Scientist: The target is a putative two-component system response regulator from Gammaproteobacteria, possibly just one domain of it: MARRPKQAQPPLLELGALRIDQRAHRALAHGQVIPLTPREFALLSLLARHRGRVFTRNEILERTAGSDSESSERSVEALVFGLRRKLAAASLDGLVQTRRGIGYLIP

The starting design is a 64-residue minibinder: SNMTAKEAEKAFYDLLEELGISAEDFFERIENGELPYDPSELDPDNPDALHQLKYFAHKILEGQ

A model of the two together, with the target as the first chain:
Amino acid sequence: MARRPKQAQPPLLELGALRIDQRAHRALAHGQVIPLTPREFALLSLLARHRGRVFTRNEILERTAGSDSESSERSVEALVFGLRRKLAAASLDGLVQTRRGIGYLIP
Amino acid sequence: SNMTAKEAEKAFYDLLEELGISAEDFFERIENGELPYDPSELDPDNPDALHQLKYFAHKILEGQ
């Protein structure tokens, strides 16, 4: 008798060559650490945990706000650009997608 | 001068609004390797507007 309960989202996420270790707060591409800022890691983790869900700009602000009280509510576009650039440098381009006027997702 | 990321962000969005350009479009064009707008689409009274936008965006990205 095999008891295999439906698992909650595991602390290690795998999307092709991308591995996200949520407990260690790091992401790897092809076994190599991607040098993400804390906010970039938070965004990547958020989108990867909820694949297919479009997150609005305000939801991203709320979910990726760090302890830095100087973070700006208008910086989401820059945050996404920084994350995309680092993913592209790791041969993971196209992972984060835009739904114009709505928000961003990992399909 | 040495502008903070918060100051650069304000200047960036103010300039975008003045020019009628969305931040989504600006960053998307940079990401796609499409250089920004034709100079004729920019403010003729500020011929450095494109350079200013790139400078502010760079400061924003540094301040993550």

Where does it sit?

Colleague: Its second helix lies against the target's Glu77, Ala78 and Phe81, with acidic side chains reaching toward the target's Arg84 and Arg100. Its first helix meets the target around Arg74 and Ser75. Every structure and every change in binding here is a computational estimate, not a measurement.

Scientist: Call the best design so far the parent. What do Tyr13Phe and Gln64Ile do to it?

Colleague: The design is predicted to bind more weakly, with no reliable pose. Tyr13, in the first helix, hydrogen-bonds to the target's Glu77 and Arg74 backbone, and phenylalanine lacks its hydroxyl. That may matter more than changing the terminal Gln64, which only grazes the target.

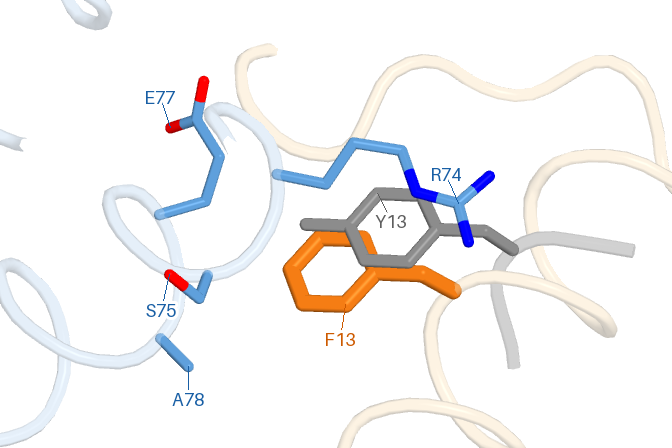
Tyr13Phe near target Arg74, Ser75 and Glu77, with the old side chain gray, the new one orange and target residues blue. Only one of the repeated predictions is pictured each time, with dashes for its possible hydrogen bonds; the text counts only contacts that most of the models share.

Scientist: What about Glu9Asp, Glu24Asp, Glu31Asn and Gln64Glu?

Colleague: Predicted binding is weaker, and the placement uncertain. Asparagine cannot keep Glu31's salt bridge to target Arg84, and the shorter aspartates may fall short of target Ser75 and Arg100. No single substitution can be blamed.

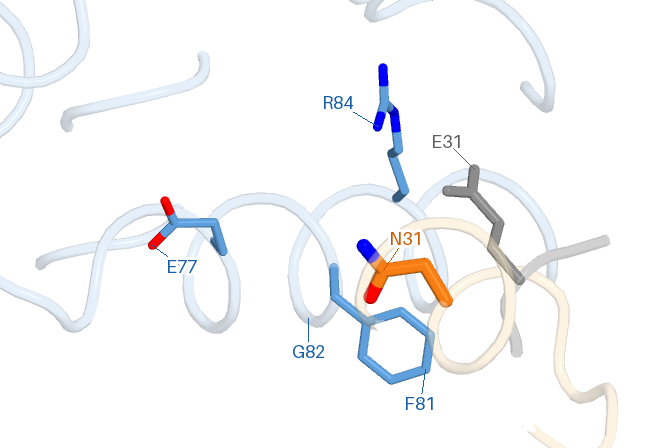
Glu31Asn, laid onto the parent's pose, near target Phe81 and Arg84.

Scientist: And Tyr13Asn with Glu24His?

Colleague: This pair is expected to bind more weakly, without a dependable pose. Asparagine probably cannot span the distance to Tyr13's partners, while histidine removes a negative charge beside target Arg100.

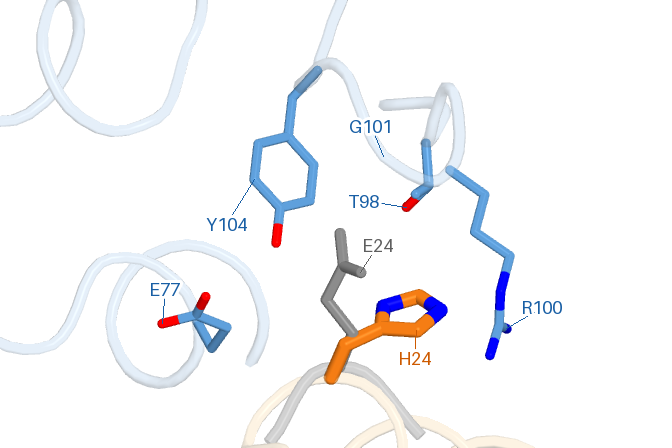
Glu24His near target Thr98, Arg100 and Tyr104.

Scientist: How about Ala23Lys, Glu24Met, Glu28Asp and Glu31Tyr?

Colleague: That design is predicted to bind more tightly and becomes the parent. The pose shifts. Glu24 touched only target Arg100, whereas Met24 also reaches Thr98, Gly103 and Tyr104. Asp28 switches the salt bridge from target Arg100 to Arg84 and hydrogen-bonds to Thr98. Tyr31 gives up its predecessor's salt bridge but lies against target Phe81, Arg84 and Arg85.

The added nonpolar contact plausibly outweighs placing Lys23, in a loop, near the target's positive Arg57, and losing Tyr13's bond to Glu77. The credit belongs to the set.

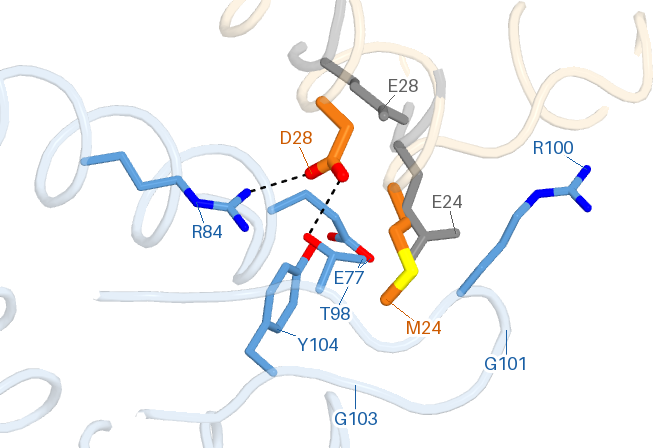
Glu24Met and Glu28Asp near target Arg84, Thr98, Arg100 and Tyr104.

Scientist: From there, Lys23Arg and Tyr31Glu?

Colleague: Much weaker binding is predicted, and no pose is convincing. Arginine keeps the positive charge near target Arg57, and glutamate removes the ring beside target Phe81. Glu31 paired with Arg84 originally, but might now compete with the binder's Asp28.

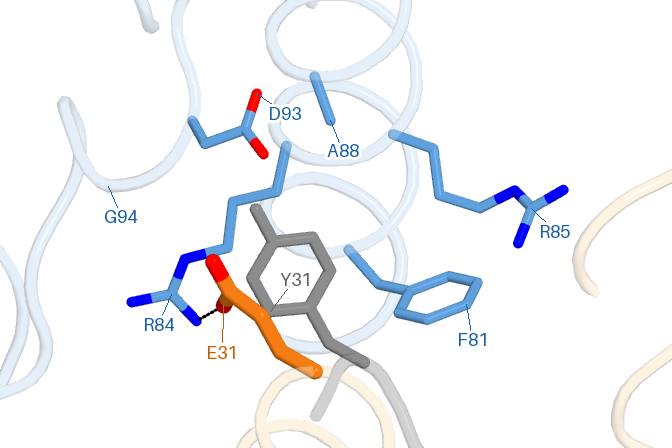
Tyr31Glu near target Phe81, Arg84 and Arg85.

Scientist: What of Glu9Pro, Tyr13Ile, Tyr31Gly and Ile60Asn?

Colleague: They are predicted to make it bind far more weakly, with no settled placement. Tyr31 and the third helix's Ile60 both lean on target Phe81, and Tyr13 touches Ser75. Besides stripping away those side chains, the design puts proline and glycine into helices, which may destabilize them.

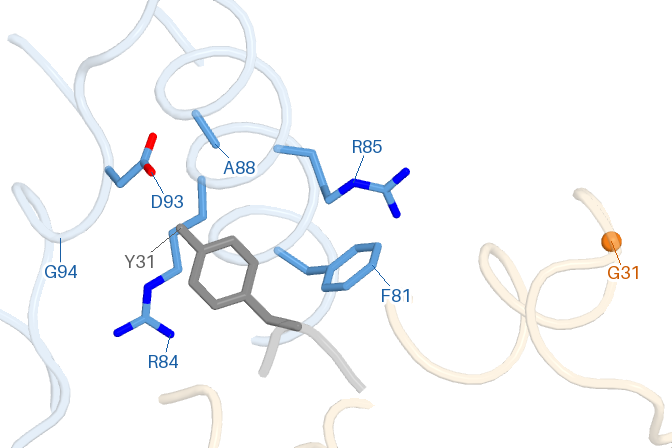
Tyr31Gly, laid onto the parent's pose, near target Phe81, Arg84 and Arg85.

Scientist: Take Lys6Asp, Phe27Asn, Ile60Leu and Gln64Leu.

Colleague: Modelled binding is much weaker, and the pose unreliable. Phe27, in the second helix, rests on the target's Glu77, Ala78 and Phe81, a patch that small, polar asparagine would cover poorly. It is the likeliest cause, since positions 6 and 64 are peripheral and 60 stays hydrophobic.

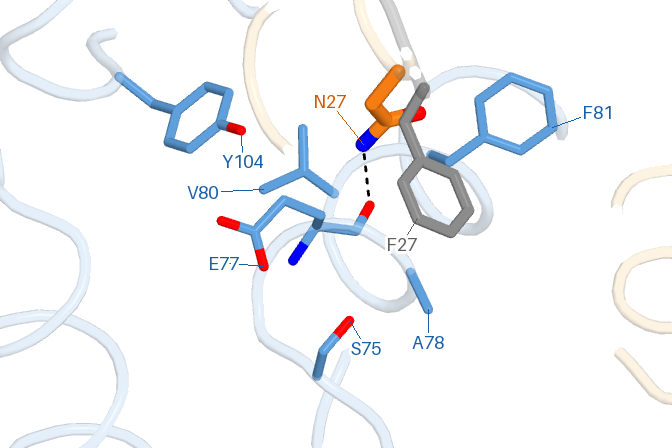
Phe27Asn near target Glu77, Ala78 and Phe81.

Scientist: Suppose it is Phe27Val with Asp28Asn.

Colleague: The design is predicted to bind far more weakly, again without a trustworthy pose. Valine is hydrophobic but much smaller than the ring, and asparagine lacks the charge for Asp28's salt bridge to target Arg84. Either could be responsible.

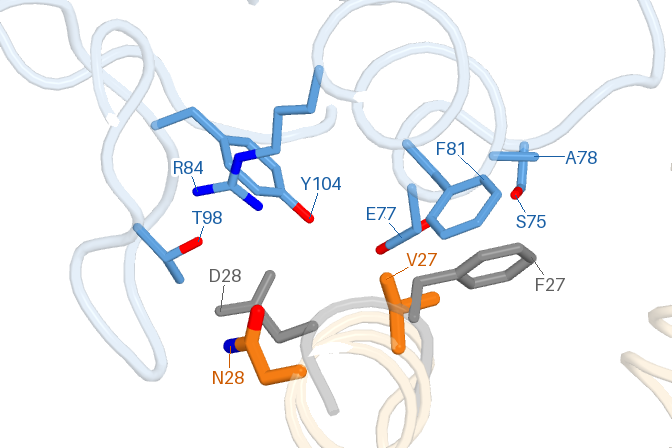
Phe27Val and Asp28Asn, laid onto the parent's pose, near target Phe81, Arg84 and Thr98.

Scientist: And Phe27His with Gln64Glu?

Colleague: Far weaker binding is expected, with the placement in doubt. Gln64 hardly meets the target, so I suspect histidine is too small and polar for the surface around target Ala78 and Phe81, despite being aromatic.

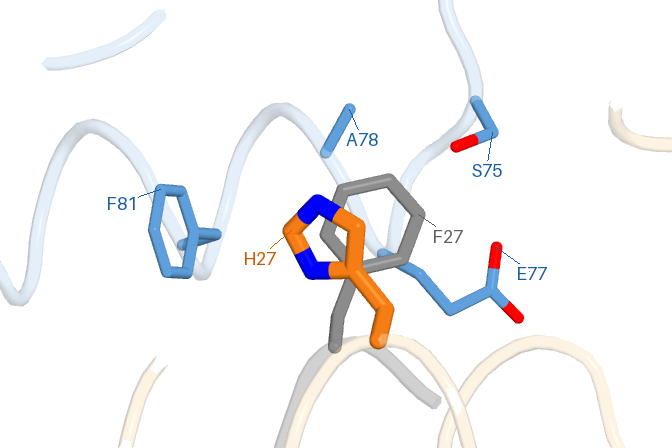
Phe27His, laid onto the parent's pose, near target Glu77, Ala78 and Phe81.

Scientist: What happens with Lys6Leu and Glu9Met?

Colleague: Predicted binding becomes much weaker, and no firm pose emerges. In this parent, these first-helix residues only brush the target's Glu73 and Arg74, so the contacts do not explain so large a loss.

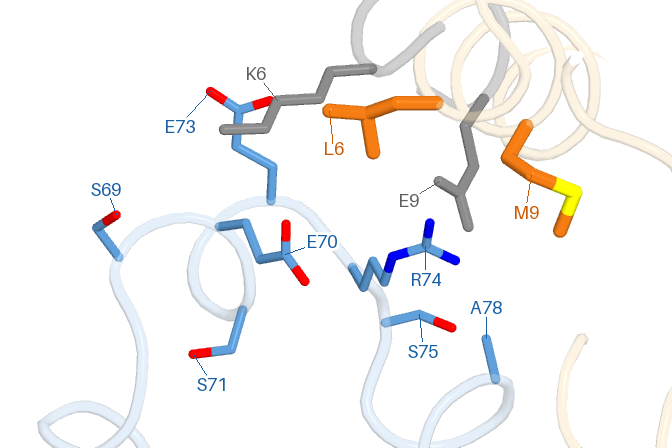
Lys6Leu and Glu9Met near target Glu73, Arg74 and Ser75.

Scientist: How do Ala49Pro and Gln64Asn fare?

Colleague: The design is predicted to bind far more tightly and is the new parent. Neither new residue holds a steady target contact, so the effect seems indirect. Proline at the start of the third helix might stiffen the fold, though it is not tested alone. As the pose shifts, Glu9 settles against target Arg74 and Ser75, and Tyr13 regains its hydrogen bond to Glu77. Lys23 leaves target Glu77, and Met24 leaves Thr98 and Arg100.

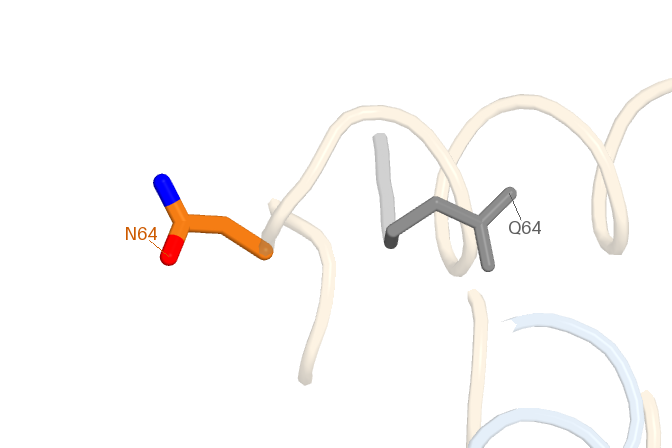
Gln64Asn, with the old binder laid onto the new pose and no target residue close enough to draw.

Scientist: What about Lys23Phe and Leu61Met?

Colleague: This one is predicted to bind much more weakly. Phe23 removes the like charge near target Arg57 and touches Glu77, while Met61, in the third helix, keeps leucine's contacts with target Ala78 and Phe81. Both look harmless locally, but Tyr13 loses its hydrogen bonds to target Ser75 and Glu77, which may be the cost.

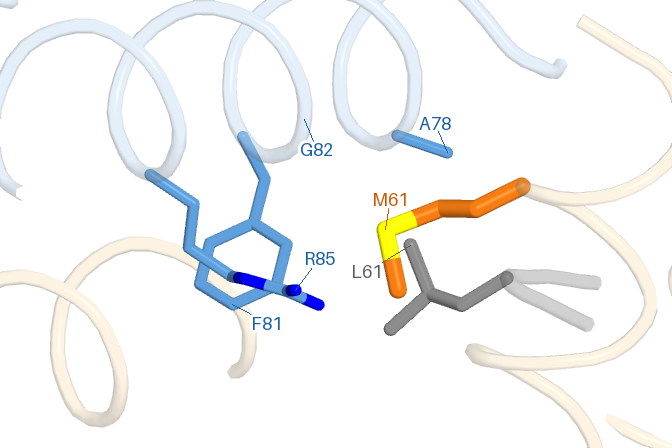
Leu61Met near target Ala78 and Phe81.

Scientist: And Lys6Arg, Glu9Val, Asp25Ser and Asp28Glu?

Colleague: The prediction is much weaker binding, with no credible pose. Serine cannot keep Asp25's salt bridge to target Arg100, and valine cannot make Glu9's hydrogen bond to the Ser75 backbone. Glutamate at 28 keeps the charge but may be too long to fit between target Arg84 and Thr98 in this pose.

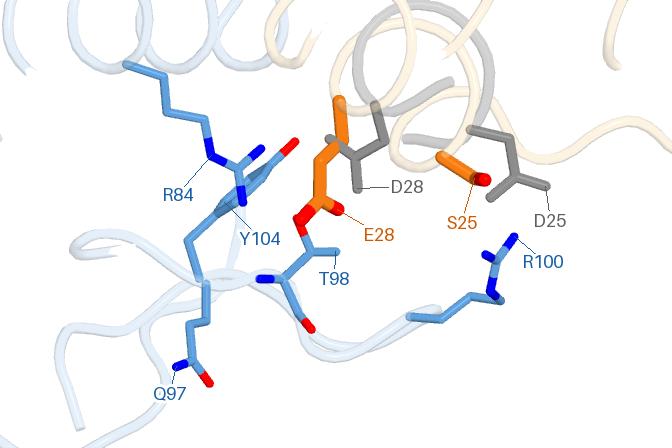
Asp28Glu and Asp25Ser, laid onto the parent's pose, near target Arg84, Thr98 and Arg100.

Scientist: What if Met24Glu and Tyr31Glu restore the original residues?

Colleague: The design is expected to bind far more weakly and has no dependable placement. Met24 lies along the target from Gly101 to Tyr104, while Tyr31 meets Phe81 and Arg84 and hydrogen-bonds to the Gly94 backbone. Charged glutamates would probably cover those surfaces poorly.

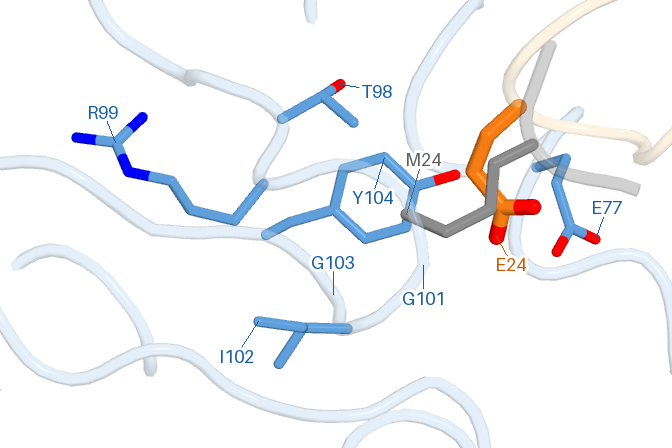
Met24Glu, laid onto the parent's pose, near target Gly101, Gly103 and Tyr104.

Scientist: How about Glu9Val with Lys23Arg?

Colleague: It is predicted to bind more weakly. Val9 touches target Glu73 in place of Arg74 and Ser75, losing the backbone hydrogen bond. Arg23 reaches target Glu77 but remains near Arg57, and Met24 slides off Gly101. The new contacts apparently do not compensate.

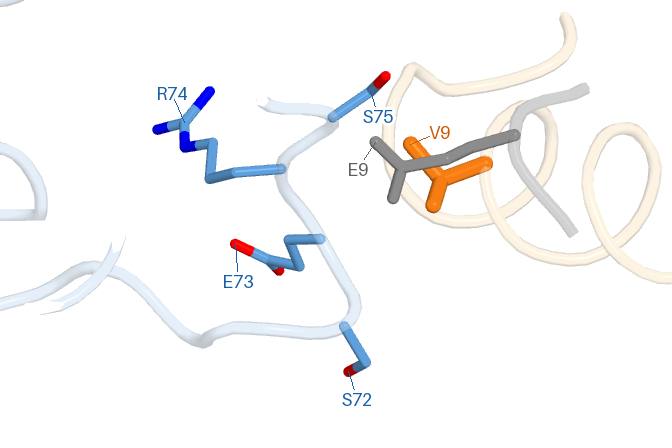
Glu9Val near target Glu73, Arg74 and Ser75.

Scientist: And Glu9Thr with Phe56Tyr?

Colleague: Tighter binding is predicted, so this becomes the parent. Thr9 only skims the target's Ser71, Ser72 and Ser75, and position 56, in the third helix, has no steady target contact before or after. The contacts do not explain the gain, but Glu9's hydrogen bond is evidently dispensable here.

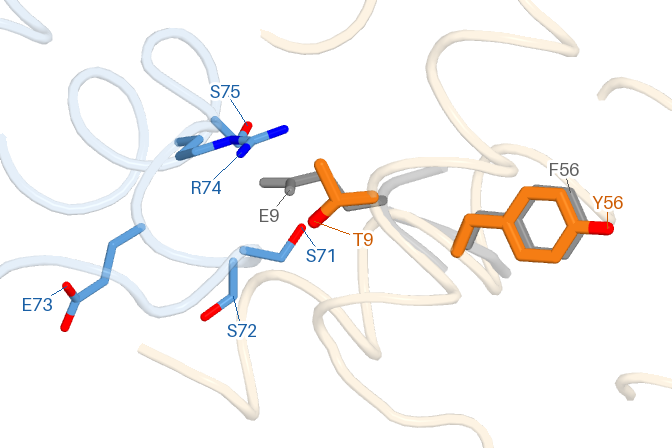
Glu9Thr and Phe56Tyr, with target Ser71, Ser72 and Ser75 among the residues drawn.

Scientist: What do Phe27Gln and Asp28Asn do?

Colleague: The design is predicted to bind much more weakly, with no reliable pose. A polar amide replaces the ring against target Ala78 and Phe81, and the charge facing Arg84 disappears. Either loss could account for it.

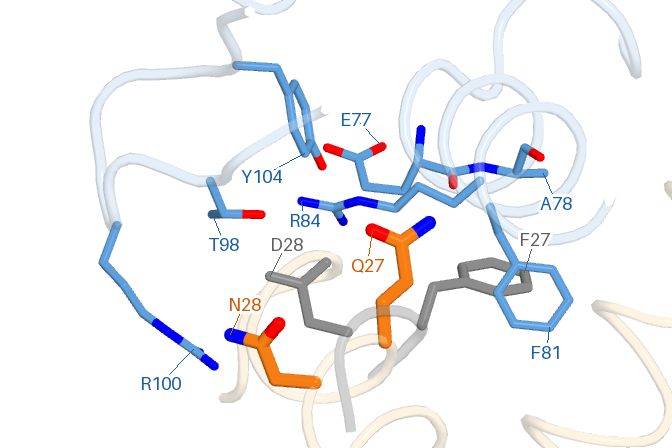
Phe27Gln and Asp28Asn, laid onto the parent's pose, near target Ala78, Phe81 and Arg84.

Scientist: Which design comes out best overall?

Colleague: The one carrying Glu9Thr, Ala23Lys, Glu24Met, Glu28Asp, Glu31Tyr, Ala49Pro, Phe56Tyr and Gln64Asn: SNMTAKEATKAFYDLLEELGISKMDFFDRIYNGELPYDPSELDPDNPDPLHQLKYYAHKILEGN

It is predicted to bind far more tightly than the starting design, with a confidently modelled interface.

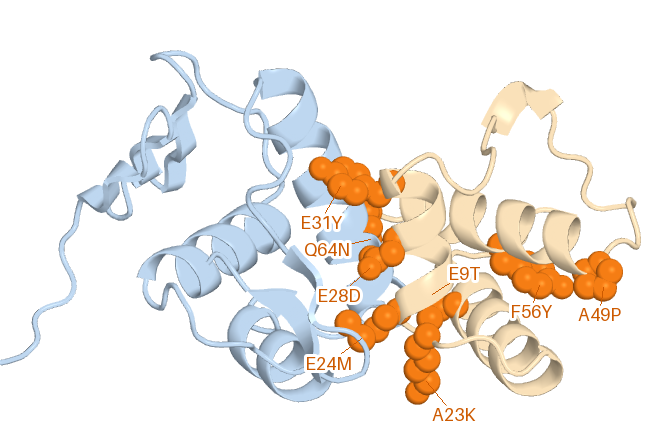
The final complex, with the target pale blue, the binder pale orange and side chains that differ from the start as orange spheres.

Scientist: So what does this target want from a binder?

Colleague: The predictions favor hydrophobic cover for the target's Ala78 and Phe81, supplied by the binder's Phe27, Ile30, Tyr31 and Leu61, with methionine at 24 lying against target Gly101, Gly103 and Tyr104. Around that core they favor aspartates at 25 and 28, facing target Arg100 and Arg84, and tyrosine at 13, hydrogen-bonding to target Ser75 and Glu77. Positions off the interface, such as 49, 56 and 64, may also help indirectly.

They disfavor smaller or more polar residues at 27, losing the charge at 28, replacing Tyr13, and returning to glutamate at 24 and 31 once the pose has shifted. Because the substitutions come in groups, these preferences remain inferences.